Scientist: The target is a DUF4116 domain-containing protein from Providencia alcalifaciens.

Target sequence: LLAVQSRGSSFRYASDACRDDFDLVLAAIENSPLFSVLKFASERVKNNKELVLEAVQNHGLSIEFASDALKNDLDVVTAAVESNKKALMFVSDEMKKLLSK

Starting minibinder: SEEELEEEIANYELDSRELAAFFLAFRPIARRLLEAIERGEESVVFEVEIEGLRLRFEIRPDEYESREEIEERTFDVAMRAFVRELVERERRRQ

Structure prediction before any mutation:
């Protein structure tokens, strides 16, 4: 039971509307330096480039939870890797080639 | 009853104002937690106030947890404590 709730979100008490609230998710990102808030956000929020850029700048490993489209966005991937080199483990081989150019 | 209280807590849904207040209060909690880990403290007791509700809880760092795991667990503990106080306050207002 807890494992299912944890996999879906560390914000077990947040409503679906709160998980889709850009301003609220941004506030969480700014106030939790080690906690990857993007994990619990809605798919719409995970696909918002400006918010995801903020998340990866604060926590480079947050790229794991970004949408597939944003995991293939050079700006997002560059920001994530500059923040934390370990983010490369979530980066596709195609994107790794682009970064080396 | 205690069972009814636990069920209300488990099913509580925070609104955006409550969540925002919690996030602001969590920042100093996270900072103190990281300090405790760096100093090798065996446990940390937190006493914080959010929206007039006083929370008290204890975190005992586990040597096998990463910093991210400890912060996430602390977040969950603090959040549950906050929700408990919100539920109890609403019960008193009825």
């Amino acid at each position: 039971l807890l494992a299912v709730q944890s996999r879906g979100s560390s914000f077990r008490y947040a409503s679906d509307a709160c998980r889709d609230d850009f301003d609220l998710v941004l506030a969480a990102i700014e106030n939790s330096p080690l906690f990857s808030v993007l994990k619990f956000a809605s798919e719409r929020v995970k696909n918002n480039k400006e918010l995801v850029l903020e998340a990866v700048q604060n926590h480079g490993l947050s790229i794991e939870f970004a949408s597939d489209a944003l995991k293939n966005d050079l700006d997002v991937v560059t920001a994530a890797v500059e923040s934390n080199k370990k983010a490369l483990m979530f980066v596709s081989d195609e994107m790794k080639k682009l970064l080396s150019k | 009853s205690e069972e009814e209280l636990e069920e209300e807590i488990a099913n509580y849904e925070l609104d955006s104002r409550e969540l925002a207040a919690f996030f602001l209060a969590f920042r100093p909690i996270a900072r103190r937690l990281l300090e405790a880990i760096e100093r090798g403290e065996e446990s940390v007791v937190f006493e914080v106030e959010i929206e007039g509700l006083r929370l008290r809880f204890e975190i005992r760092p586990d040597e096998y947890e990463s910093r991210e795991e400890i912060e996430e667990r602390t977040f969950d503990v603090a959040m549950r404590a906050f929700v408990r106080e919100l539920v109890e306050r609403e019960r008193r207002r009825q």

Colleague: All structures and changes in binding here are predictions, not measurements.

Scientist: The first trial makes Leu19Asp and Phe23Tyr in the binder's second helix. Leu19 rests on target Ala14, Cys18 and Leu24, and Phe23 on target Phe11, Leu24, Ala27 and Ala28. What happens?

Colleague: The pair is predicted to impair binding, and no reliable docked arrangement emerges. Burying a charge or a hydroxyl in this nonpolar patch is probably costly, though either substitution could be responsible.

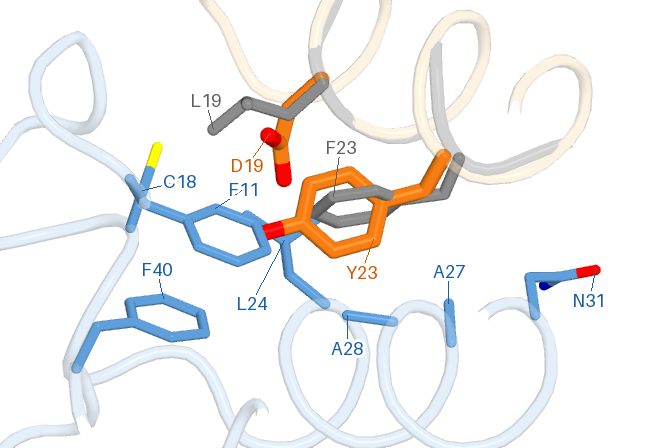
Leu19Asp and Phe23Tyr overlaid on the earlier pose near target Phe11, Cys18 and Leu24, with old side chains gray, new ones orange and target residues blue. Throughout, dashed lines are the polar contacts of just the one model drawn; the description keeps to bonds found in a majority of the models.

Scientist: What about Leu24Gln with Leu34Phe? Binder Leu24 grazes target Asn31, and binder Leu34 meets the target's own Leu34.

Colleague: The calculation is about neutral, so the starting design remains the incumbent. Both new residues keep the old contacts. Elsewhere, binder Glu13, Glu72 and Asp76 reach target Ser15, Lys39 and Ser10, respectively, without evident benefit.

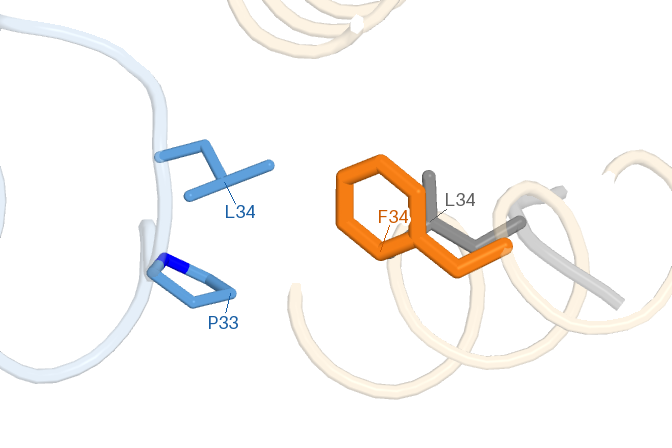
Leu34Phe beside target Pro33 and Leu34.

Scientist: In the third helix, Glu71 lies against target Leu34 and Phe35 and hydrogen-bonds to their backbone, while Val83 touches target Tyr13. How do Glu71Asp and Val83Ile fare?

Colleague: They are disfavored by the calculation, which leaves the binder's placement uncertain. Aspartate may be too short to reach that backbone, or isoleucine may crowd the tyrosine.

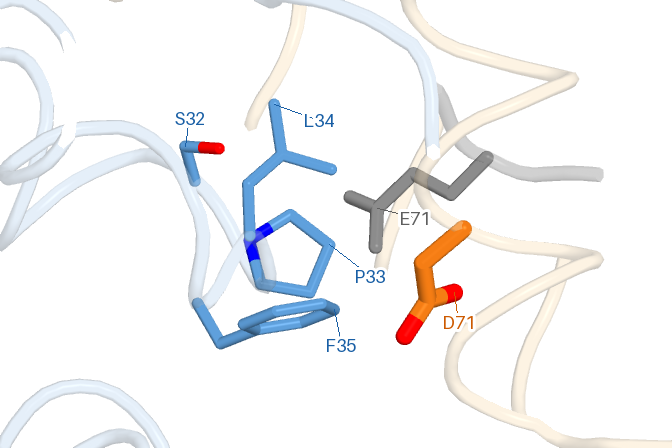
Glu71Asp near target Leu34 and Phe35.

Scientist: Next are Leu34His and Asp76Ile. Binder Leu34 contacts target Leu34, and Asp76 only brushes target Ser10.

Colleague: This variant is inferior by the score and has no dependable pose. Histidine makes a greasy contact more polar, while isoleucine cannot hydrogen-bond to serine through its side chain. Either could matter.

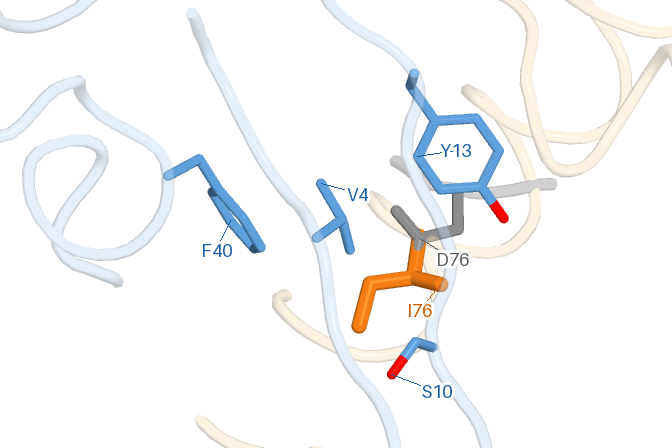
Asp76Ile near target Ser10 and Tyr13.

Scientist: And Phe26Glu alone? That second-helix ring just skims target Asn31 and Ser32.

Colleague: It is predicted to destabilize the complex, with no convincing fit. Such faint contacts don't explain that. The ring may support the binder's own fold, or a charge may be unwelcome here.

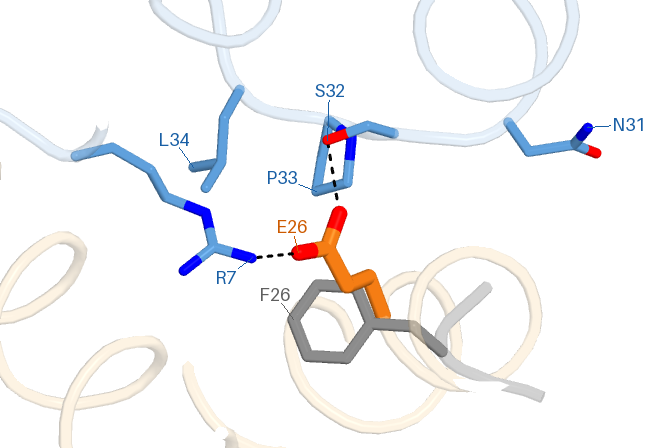
Phe26Glu near target Asn31, Ser32 and Pro33.

Scientist: What does Arg80Asp do? The arginine sits in the third helix, in marginal contact with target Tyr13.

Colleague: It is predicted to improve binding and becomes the incumbent. Asp80 forms a salt bridge with target Arg12 and a hydrogen bond to Tyr13, so an acid plausibly suits this spot better than another positive charge. Binder Glu13 now meets target Ser15, and Phe26 meets target Pro33. Target Leu34 loses binder Leu34 and Glu71 but gains Phe75.

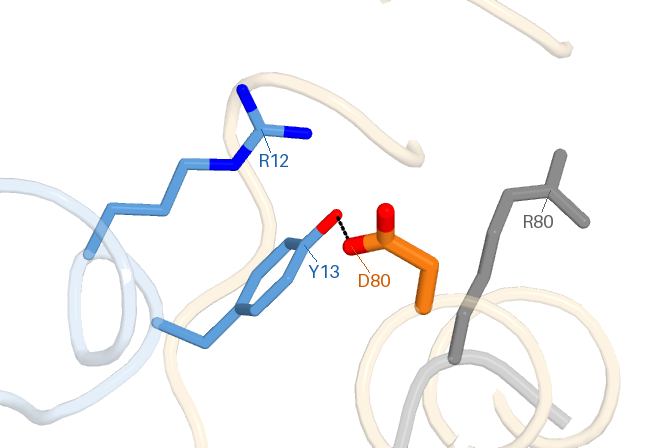
Arg80Asp beside target Arg12 and Tyr13.

Scientist: With Asp80 in place, binder Phe23 nestles among target Phe11, Leu24, Ala28 and Phe40. How about Phe23His?

Colleague: The calculation disfavors it and cannot place the binder with confidence. Histidine keeps a ring, but its polar nitrogens likely find no partners in this hydrophobic pocket.

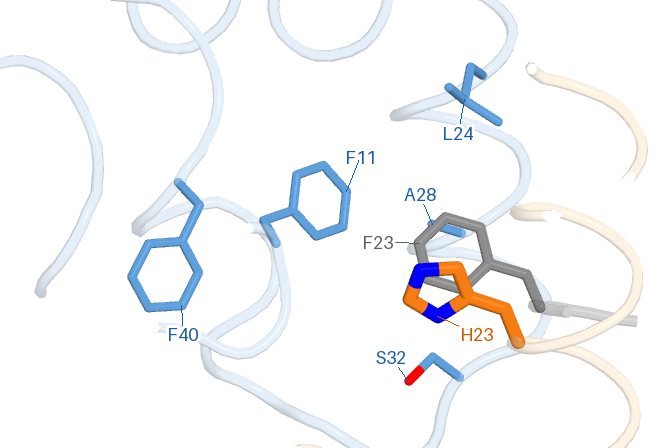
Phe23His among target Phe11, Leu24, Ala28 and Phe40.

Scientist: Then take Phe23Leu in that same pocket, with Ser16Tyr. Binder Ser16, in the second helix, lightly touches target Cys18, Asp21 and Leu24.

Colleague: Predicted binding is essentially unchanged, and neither is kept. Tyr16 leans on target Leu24, Leu23 retains only target Ala28, and binder Phe75 picks up target Ser32. The pocket seems to accept a smaller nonpolar residue, although Tyr16 could be compensating.

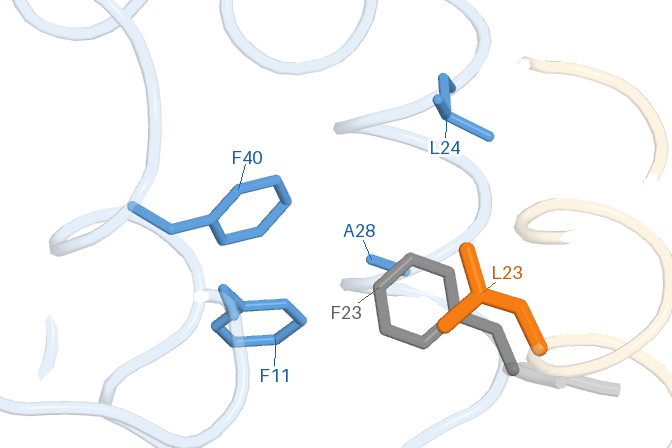
Phe23Leu among target Phe11, Leu24, Ala28 and Phe40.

Scientist: What of Phe26Met with Asp76Tyr? In the incumbent, Phe26 rests on target Pro33, and Asp76 sits against target Ser10 and hydrogen-bonds to it.

Colleague: Together they are predicted to impair binding, leaving the pose unresolved. Losing the ring against proline could hurt, as could replacing a compact hydrogen-bond acceptor with a bulky aromatic.

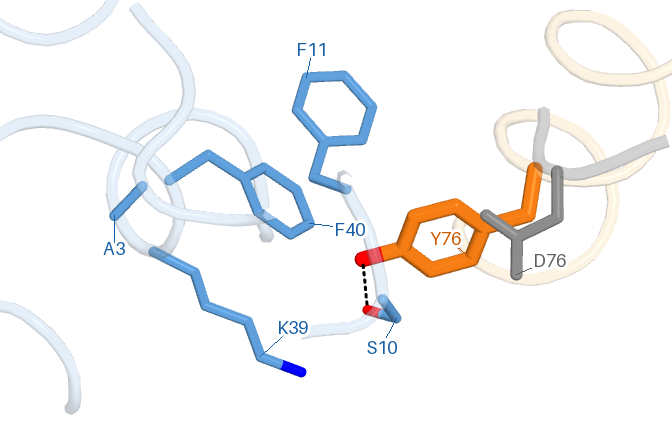
Asp76Tyr near target Ser10, Phe11 and Lys39.

Scientist: How does Glu68Asp compare? This third-helix glutamate lies against target Phe35.

Colleague: It is about level by the score, so the incumbent stands. Aspartate keeps both the charge and the Phe35 contact, suggesting that the extra length matters little.

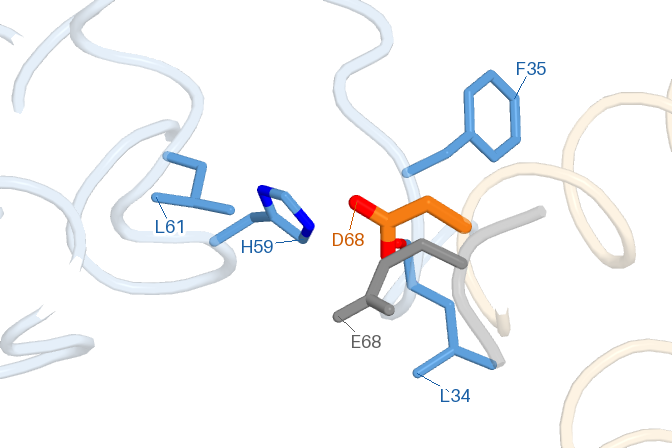
Glu68Asp near target Leu34 and Phe35.

Scientist: Now Arg27Tyr and Asp80Asn. Arg27, in the second helix, grazes target Glu30 and Asn31, while Asp80 holds target Arg12 and Tyr13.

Colleague: Predicted stability hardly moves, and the incumbent stays. Tyr27 settles against Asn31, and Asn80 keeps the Tyr13 hydrogen bond but loses the salt bridge. Other contacts shift, including a new salt bridge from binder Glu72 to target Lys39. These may offset the loss, or removing arginine and bonding to Tyr13 may be what mainly counts at position 80.

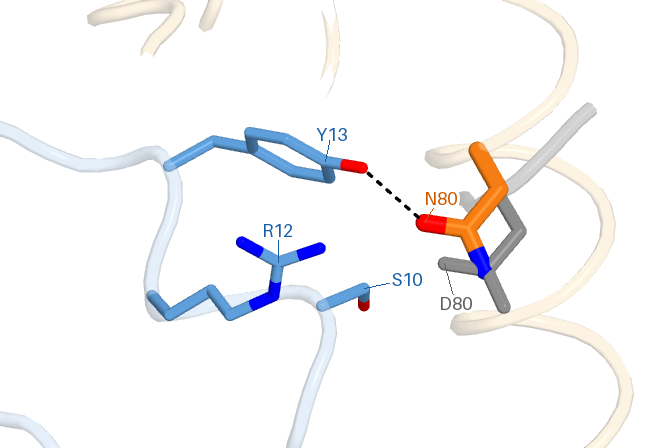
Asp80Asn near target Arg12 and Tyr13.

Scientist: What about Leu14Trp with Phe26Tyr? Leu14, in a binder loop, lies on target Tyr13, and their backbones hydrogen-bond. Phe26 touches target Pro33.

Colleague: They are predicted to destabilize the complex greatly, and no trustworthy pose remains. Tryptophan might disrupt the backbone pairing, but the hydroxyl at position 26 could also be responsible.

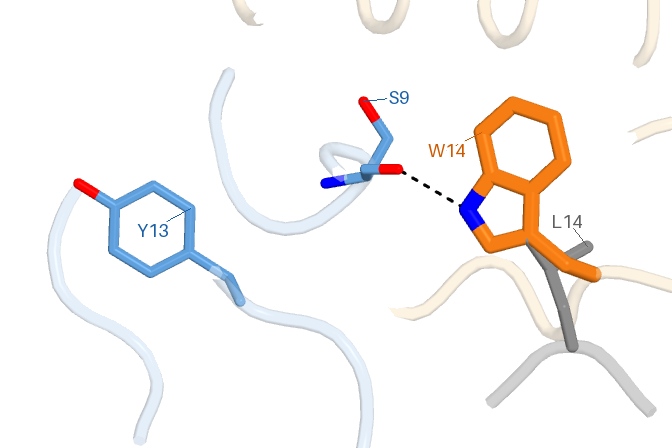
Leu14Trp near target Ser9 and Tyr13.

Scientist: Suppose Phe23Leu comes with Ala20Met. In the second helix, Ala20 scarcely reaches target Leu24, and Phe23 fills the pocket of target Phe11, Leu24, Ala28 and Phe40.

Colleague: That combination is superior by the score, and both substitutions carry forward. Met20 extends over target Leu24 and Ala27, while Leu23 contacts Phe11 and Ala28. Since Leu23 brought no gain alongside Tyr16, methionine's added nonpolar coverage is a plausible cause, though it is never tried alone.

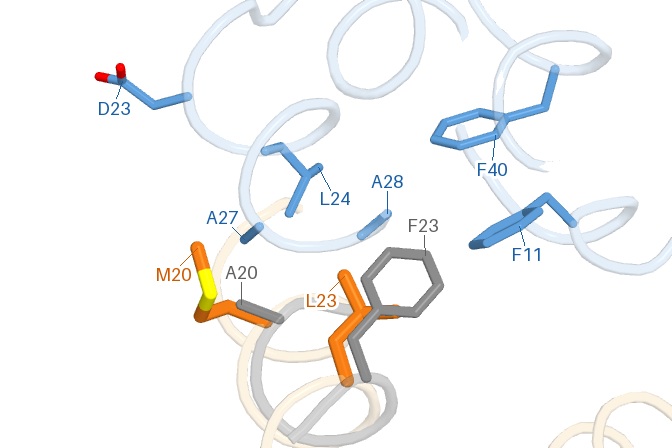
Ala20Met and Phe23Leu against target Phe11, Leu24, Ala27 and Ala28.

Scientist: And Arg27Pro with Val77Lys? Arg27 now hydrogen-bonds to target Asn31, and Val77, in the third helix, has no lasting target contact.

Colleague: The pair is predicted to stabilize the complex and joins the incumbent. Pro27 rests against Asn31, while Lys77 makes no consistent contact. Binder Leu23 gains target Ala27, and binder Ala30 loses target Pro33. Proline usually strains a helix, so a helpful local adjustment is conceivable, but the contacts don't clearly explain the gain.

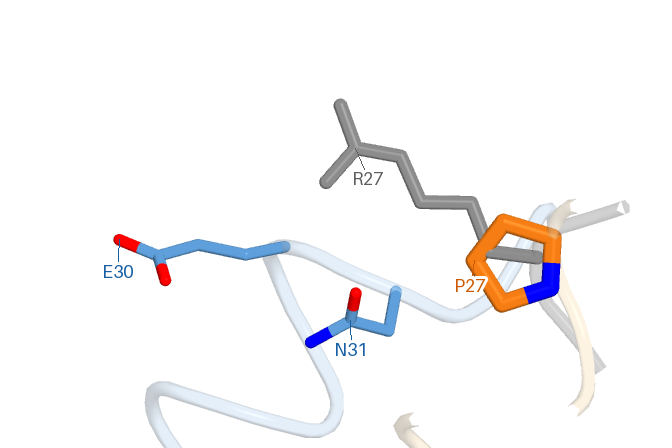
Arg27Pro beside target Glu30 and Asn31.

Scientist: Consider Glu72Asp with Asp76Tyr. Both original third-helix residues hydrogen-bond to target Ser10, with Asp76 also bonding to its backbone, and Glu72 touches target Leu34.

Colleague: This is strongly disfavored by the calculation, with no credible docking. Both substitutions may disturb the bonds around Ser10. Every variant replacing Asp76 fares worse, although each carries another substitution too.

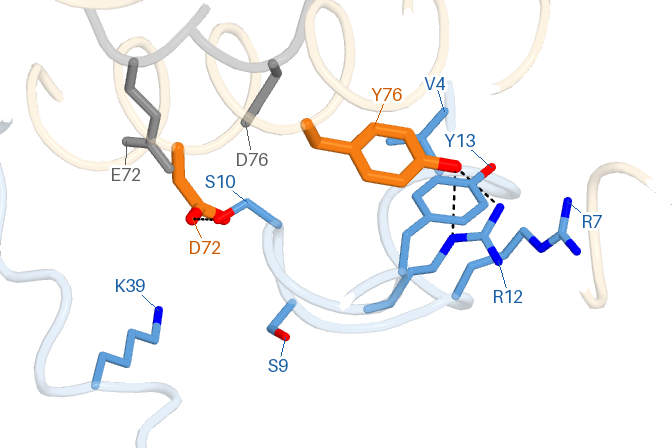
Glu72Asp and Asp76Tyr near target Ser10, Arg12 and Lys39.

Scientist: How about Ala30Met in the second helix and Glu51Met in a loop? Neither original residue holds a persistent target contact.

Colleague: They are predicted to improve binding, and both are kept. Met30 reaches target Pro33, whereas Met51 stays uninvolved at the interface. Added nonpolar packing on the proline is the likelier reason, though the pairing prevents firm credit.

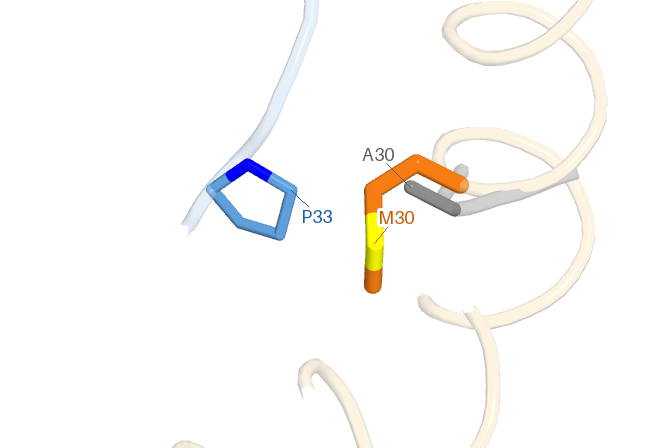
Ala30Met beside target Pro33.

Scientist: Which design comes out best overall?

Colleague: That one, with Ala20Met, Phe23Leu, Arg27Pro, Ala30Met, Glu51Met, Val77Lys and Arg80Asp. It is far superior to the start by the score, and its interface is confidently predicted.

Final sequence: SEEELEEEIANYELDSRELMAFLLAFPPIMRRLLEAIERGEESVVFEVEIMGLRLRFEIRPDEYESREEIEERTFDKAMDAFVRELVERERRRQ

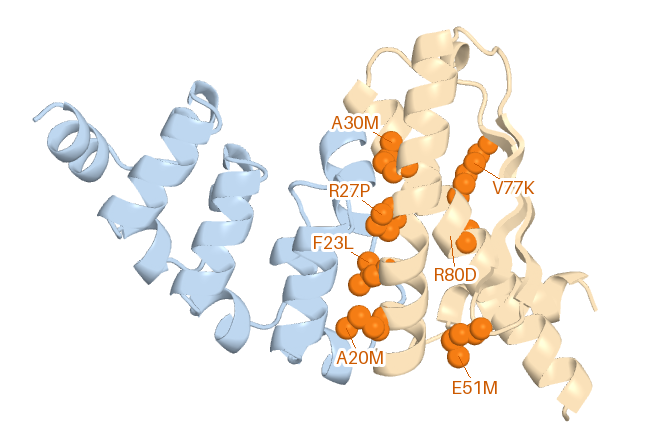
The final complex, with the target pale blue, the binder pale orange and side chains that differ from the start as orange spheres.

Scientist: So what does this target want from a binder?

Colleague: The predictions favor nonpolar side chains at binder positions 19, 20 and 23, here leucine, methionine and leucine, covering target Phe11, Cys18, Leu24, Ala27 and Ala28. Binder Phe26 and Met30 cover target Pro33, with Pro27 against Asn31, and Phe75 lies across target Ser10, Phe11, Ser32 and Leu34. Binder Leu14, Met79 and Val83 surround target Tyr13, with Leu14 also pairing through its backbone.

For polar contacts, they favor aspartate at 76 for target Ser10, and a short acceptor at 80 near target Arg12 and Tyr13: aspartate, or possibly asparagine.

They disfavor histidine at 23, glutamate at 26 and arginine at 80. On the weaker evidence of paired substitutions, they also argue against a charge at 19, tyrosine at 23, other replacements of Phe26, tryptophan at 14, shortening Glu71 or Glu72, and bulky residues at 76.